# Substitutions in a nanobody against a FeoA-like protein

The starting design was a 118-residue nanobody set against a ferrous iron transporter FeoA-like domain-containing protein from Oxalobacteraceae. All structures and outcomes here were computed, and none was tested experimentally.

Target sequence: MSQPPSTFLKTAAISNLAQLRKGDSATVIGLADDEGSAATFMKNRLQELGFTPGERIHVHAEAFPCKDPMAIRVGNSIFALRRREAARIYIAQNDNESD

Starting nanobody: QVQLVESGGGLVRPGGSLRLSCAASGSISYINEMGWYRQAPGKQRELVARISSGGETEYADSVKGRFTISRDNAKNAVYLQMNSLKPEDTAVYYCNAWVELGFYGLYWGQGTQVTVSS

Numbering runs sequentially along each chain, without an antibody scheme. The binder's CDR2 residues Arg50, Ser52, Glu56 and Glu58 surrounded Phe64 in a target loop. From CDR1, Glu33 hydrogen-bonded to that residue's backbone and Asn32 touched target Pro69. In CDR3, Trp98 lay across the target's strands and loop, Phe103 met its helices, and Glu100, Gly102 and Tyr104 gathered around its Arg82.

## Round 1: Position 50

Changing binder arginine 50 to leucine ranked lower than the start. Arginine had rested against target Phe64, whereas the variant could not be placed reliably. A hydrophobic side chain alone was apparently not enough beside this ring.

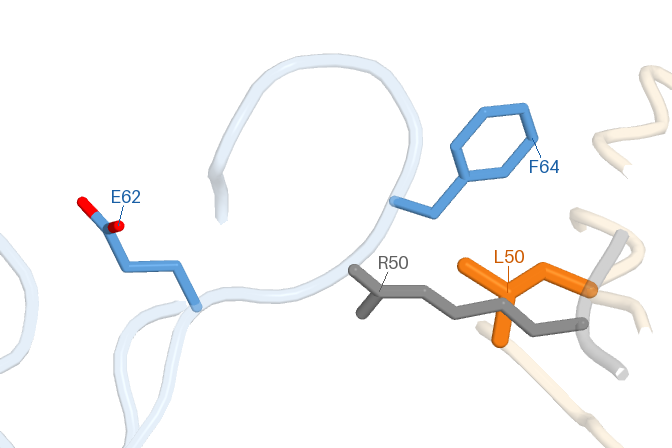
Arginine 50 (gray, old) to leucine (orange, new), with target Glu62 and Phe64 (blue). Here and below, any dashes link polar atoms that lie close in one sampled model; the description keeps to bonds found in a majority of the models.

## Round 2: Positions 32 and 52

Together, asparagine 32 to aspartate and serine 52 to threonine ranked lower. The original residues had touched target Pro69 and Phe64, respectively, and the new arrangement was uncertain. Either added charge near target Asp68 or branching beside Phe64 could have been responsible.

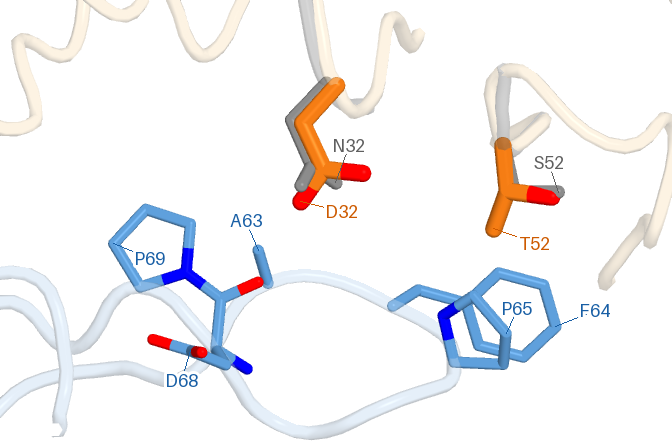
Asparagine 32 to aspartate and serine 52 to threonine, laid onto the earlier pose, with target Phe64, Asp68 and Pro69.

## Round 3: Position 52

The substitution of serine 52 to lysine ranked lower. Serine had fitted against target Phe64, but with lysine no dependable complex emerged. A long, charged chain may have been hard to accommodate there.

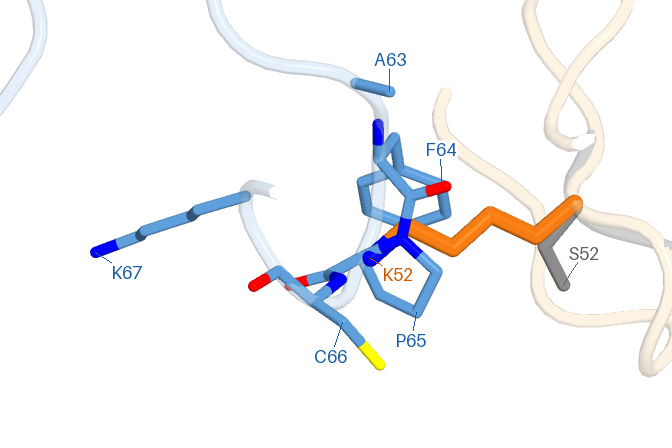
Serine 52 to lysine, overlaid on the earlier pose, with target Ala63 through Lys67.

## Round 4: Position 50

With arginine 50 changed to tryptophan, the design ranked lower. Its placement was doubtful, leaving no evidence of ring stacking with target Phe64. Arginine's flat, positive tip can favor an aromatic face, and neither tryptophan nor leucine offered that combination of shape and charge.

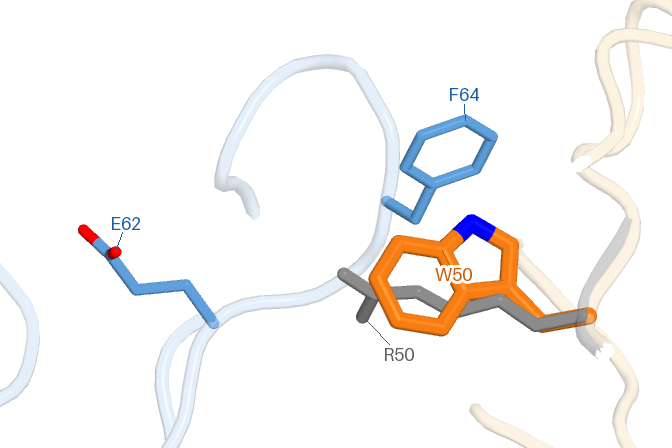
Arginine 50 to tryptophan on the earlier pose, with target Glu62 and Phe64.

## Round 5: Position 104

Changing tyrosine 104 to tryptophan lowered the ranking. Tyrosine had nestled among target Pro69, Ala80 and Arg82, while the variant found no clear seat. The larger ring system may have fitted that space poorly.

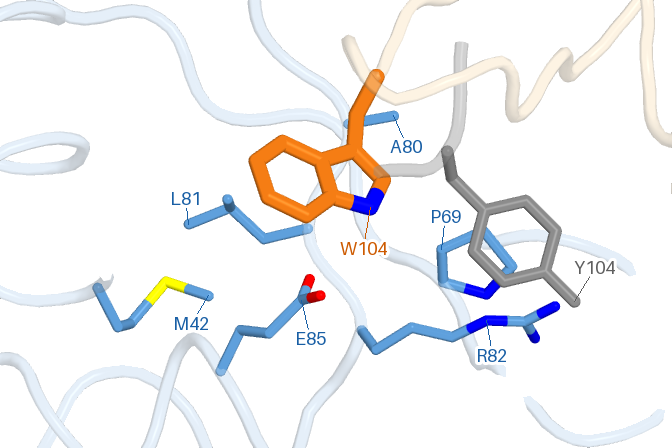
Tyrosine 104 to tryptophan, with target Pro69, Ala80, Arg82 and their neighbors.

## Round 6: Position 102

The variant taking glycine 102 to leucine ranked lower. Glycine's backbone had hydrogen-bonded to target Arg82, but the new complex was too uncertain to interpret. Leucine may have added an oily group where little could bury it.

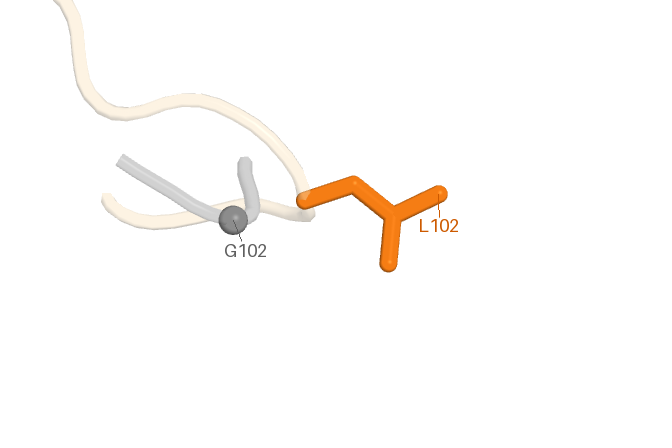
Glycine 102 to leucine on the earlier pose, with no target residue close enough to draw.

## Round 7: Position 58

Changing glutamate 58 to methionine ranked lower, leaving the start as the current lead. Glutamate had bordered target Phe64. Methionine often suits aromatic neighbors, but this variant had no trustworthy placement, so contacts could not explain the result.

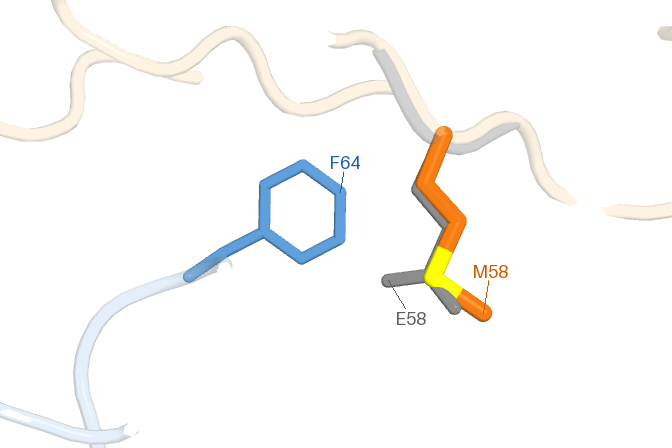
Glutamate 58 to methionine on the earlier pose, with target Phe64.

## Round 8: Position 102

The substitution of glycine 102 to glutamate ranked far higher and was carried forward. Glu102 kept the backbone hydrogen bond to target Arg82, while adding contact with target Phe41 and a salt bridge to target Arg45. Unlike leucine, it offered a flexible stem with a water-compatible tip, which may have suited this edge of the helix.

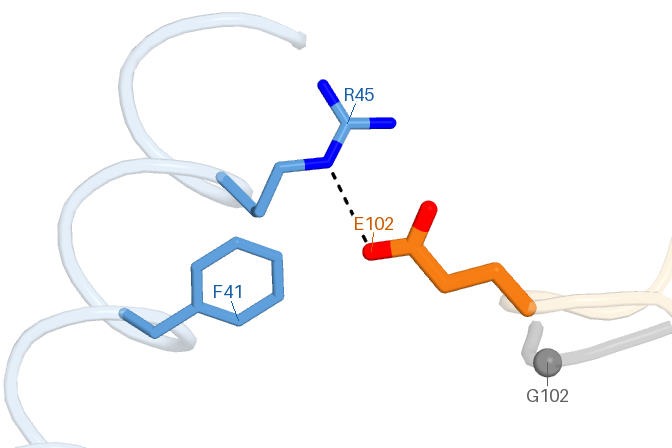
Glycine 102 to glutamate, with target Phe41 and Arg45.

## Round 9: Position 103

Changing phenylalanine 103 to isoleucine ranked far lower than the current lead. The ring had reached target Met42, Arg45, Leu81 and Glu85, of which isoleucine retained only Met42. Binder Tyr104 gained a backbone-to-backbone hydrogen bond with target Ala80, while binder Glu102 lost its bond to Arg82. The shorter, branched chain probably left the site underfilled.

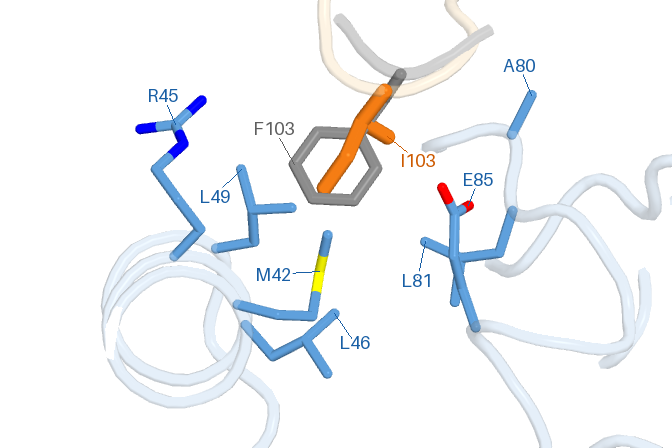
Phenylalanine 103 to isoleucine, with target residues including Met42, Arg45, Leu81 and Glu85.

## Round 10: Position 52

Taking serine 52 to tryptophan sent the ranking far lower. In the current lead, serine only grazed target Phe64 and Pro65, and tryptophan left the docking unresolved. Alongside threonine and lysine, this suggested that serine's value lay in its small size.

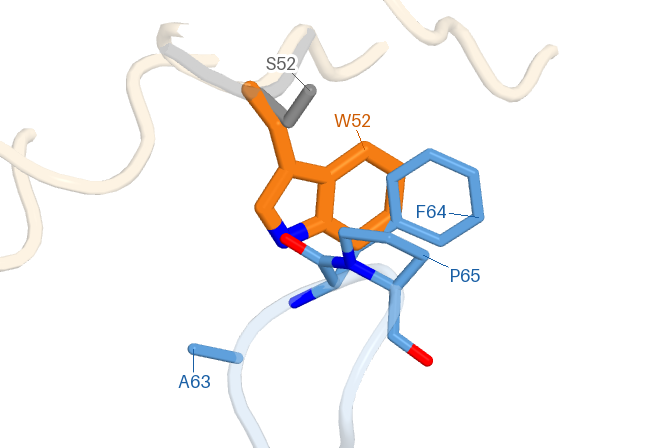
Serine 52 to tryptophan on the earlier pose, with target Ala63, Phe64 and Pro65.

## Round 11: Positions 56 and 106

Combining glutamate 56 to leucine with leucine 106 to tyrosine ranked higher, and both entered the current lead. Glu56 had by then contacted only target Phe64, whereas Leu56 also covered Pro65. Leu106 had merely brushed target Ala71 and Ala80, whereas Tyr106 spread over His60, Ala61, Ala71 and Ile78 on the target's strands. Binder Phe103 lost contact with target Leu81. Both substitutions plausibly buried more nonpolar surface, but their contributions could not be separated.

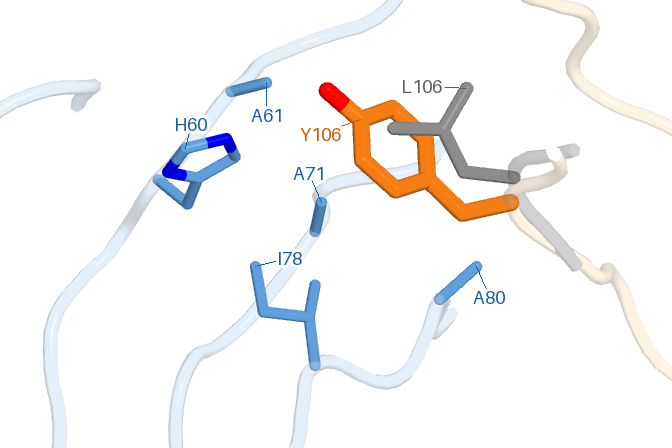
Leucine 106 to tyrosine, with target His60, Ala61, Ala71, Ile78 and Ala80.

## Round 12: Position 99

The change of valine 99 to isoleucine ranked higher and was kept. Neither residue touched the target consistently, and binder Glu102 lost its backbone hydrogen bond to target Arg82. The contacts did not explain the gain, although an effect on CDR3's own packing was possible.

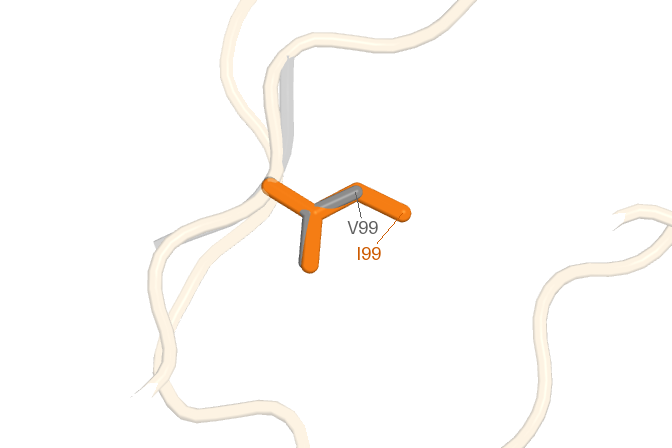
Valine 99 to isoleucine, with no target residue near enough to show.

## Round 13: Position 50

Changing arginine 50 to serine ranked far lower. Arginine's contact with target Phe64 gave way to an ill-defined complex. With aliphatic, aromatic and small polar replacements all ranking lower, arginine's reach and charged tip appeared to matter.

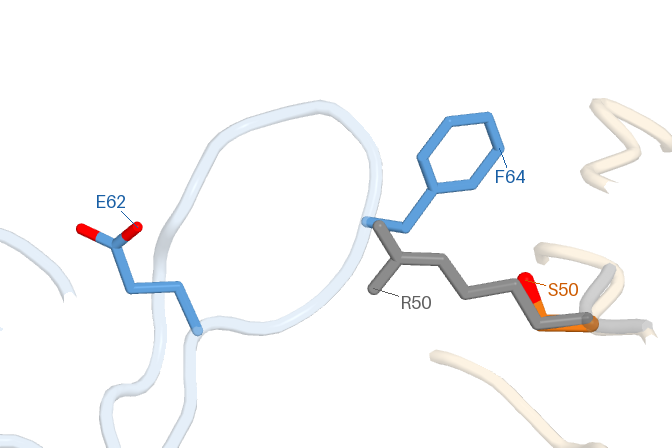
Arginine 50 to serine on the earlier pose, with target Glu62 and Phe64.

## Round 14: Positions 56 and 102

Pairing leucine 56 to aspartate with glutamate 102 to arginine left the ranking about level, and neither was kept. Asp56 retained target Phe64 but lost Pro65, while Arg102 leaned on target Phe41, which Glu102 by then scarcely reached. Opposing effects may have cancelled. Still, a negative charge at binder position 102 did not seem essential.

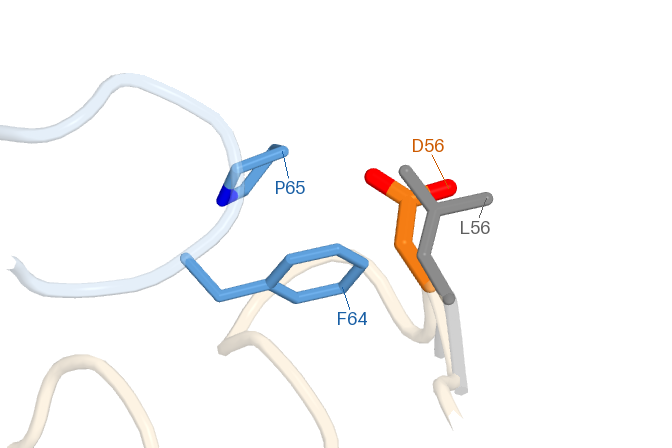
Leucine 56 to aspartate, with target Phe64 and Pro65.

## Round 15: Positions 105 and 106

The design combining glycine 105 to proline and tyrosine 106 to lysine ranked far lower. Glycine had skimmed target Ala80 and tyrosine had covered the strand patch, but the variant could not be positioned with confidence. Proline's restricted backbone, the exchange of a ring for a charge, or both may have been responsible.

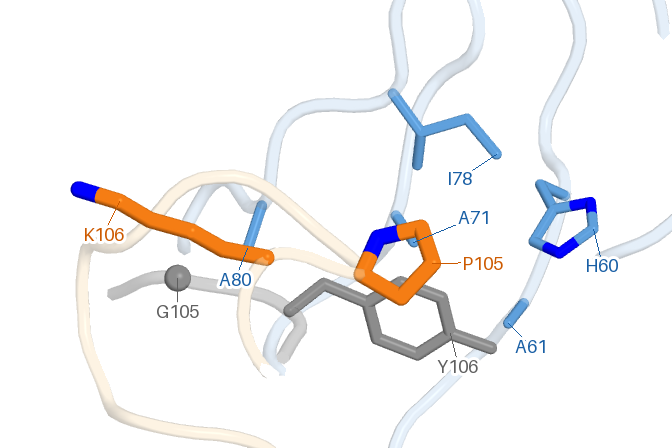
Glycine 105 to proline and tyrosine 106 to lysine on the earlier pose, with target His60, Ala61, Ala71, Ile78 and Ala80.

## Round 16: Position 98

Changing tryptophan 98 to tyrosine ranked far lower. Tryptophan had spanned target Ala61 through Ala63, Pro69 through Ala71, and Ala80. With tyrosine, no convincing arrangement remained, suggesting that a single ring could not cover this broad central surface.

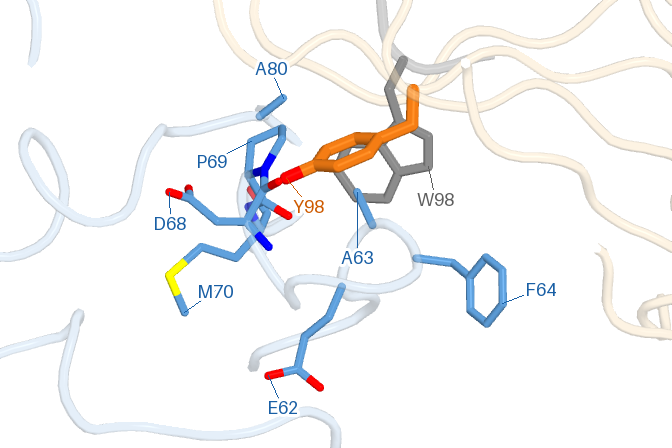
Tryptophan 98 to tyrosine on the earlier pose, with target residues including Ala63, Pro69, Met70 and Ala80.

## Round 17: Position 106

With tyrosine 106 changed to methionine, the design ranked far lower. Tyrosine's packing on the strands dwindled to glancing contact with target His60, Ala61 and Ala80. Binder Phe103 also traded target Phe41 for Glu85. This single substitution suggested that the patch favored a flat ring over a flexible chain.

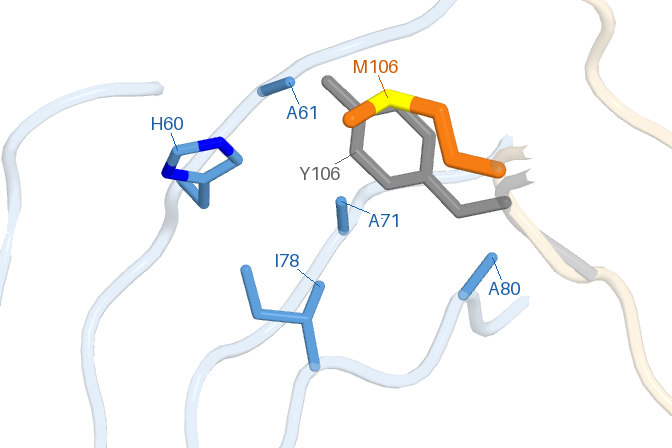
Tyrosine 106 to methionine, with target His60, Ala61, Ala71, Ile78 and Ala80.

## Round 18: Position 104

The substitution of tyrosine 104 to lysine ranked far lower. Lysine formed a salt bridge with target Glu85 but gave up packing against Pro69 and Arg82. Binder Leu56, Trp98 and Phe103 also lost target Pro65, Ala80 and Phe41, respectively. The new charge pair apparently could not offset loosening across the interface.

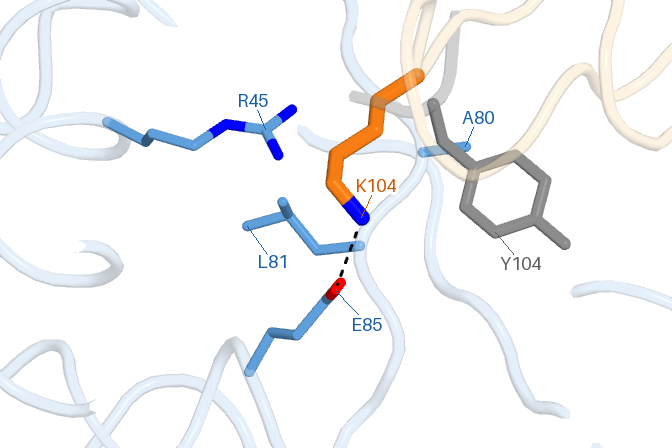
Tyrosine 104 to lysine, the old binder laid onto the new pose, with target Arg45, Ala80, Leu81 and Glu85.

## Round 19: Position 33

Changing glutamate 33 to threonine ranked higher and gave a new current lead. Both residues hydrogen-bonded to the backbone of target Phe64, so that contact did not account for the difference. Threonine may have supplied the bond with less flexibility and without a negative charge near target Glu62.

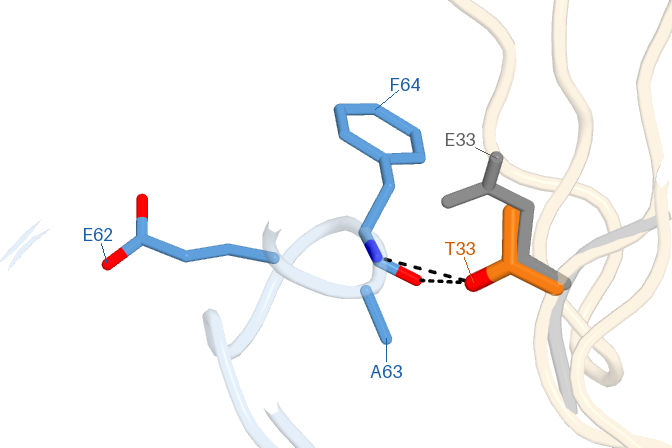
Glutamate 33 to threonine, with target Glu62, Ala63 and Phe64.

## The final design

The best design came from round 19 and ranked far higher than the start, with a confidently predicted interface. It carried glutamate 33 to threonine, glutamate 56 to leucine, valine 99 to isoleucine, glycine 102 to glutamate and leucine 106 to tyrosine.

Final nanobody: QVQLVESGGGLVRPGGSLRLSCAASGSISYINTMGWYRQAPGKQRELVARISSGGLTEYADSVKGRFTISRDNAKNAVYLQMNSLKPEDTAVYYCNAWIELEFYGYYWGQGTQVTVSS

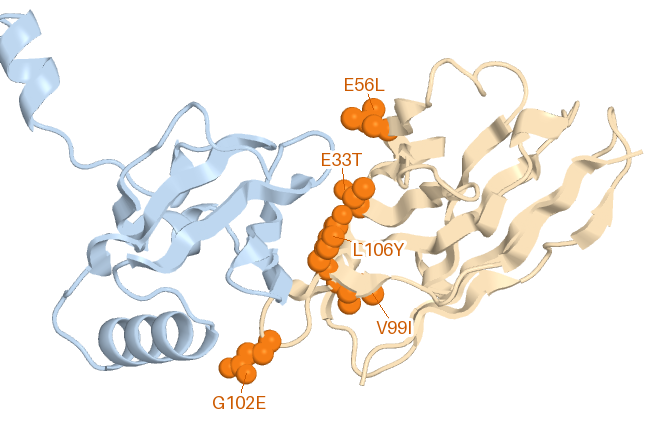
The final complex, with the target pale blue, the binder pale orange and side chains differing from the start as orange spheres.

## What the target wants from a binder

The predictions favored an aromatic CDR3: Trp98 across the central surface, Phe103 against target Phe41 and Arg45, Tyr104 between target Pro69 and Arg82, and Tyr106 over target His60, Ala61 and Ala71. Binder Glu100 retained a salt bridge to target Arg82 but was never varied.

Around target Phe64, they favored the binder's long, positive Arg50, which in the final model also hydrogen-bonded to target Glu62's backbone, together with small Ser52, Glu58 and hydrogen-bonding Thr33. Leucine at binder position 56 was never tested alone. Position 102 appeared to suit a long, charged side chain, despite lacking a steady contact in the final model, and position 99 favored isoleucine over valine for unclear reasons.

The predictions argued against enlarging binder Ser52, replacing Arg50, or placing methionine at 58 or leucine at 102. Every tested replacement of the four interface aromatics in CDR3 ranked lower, even when it offered another ring or a new salt bridge.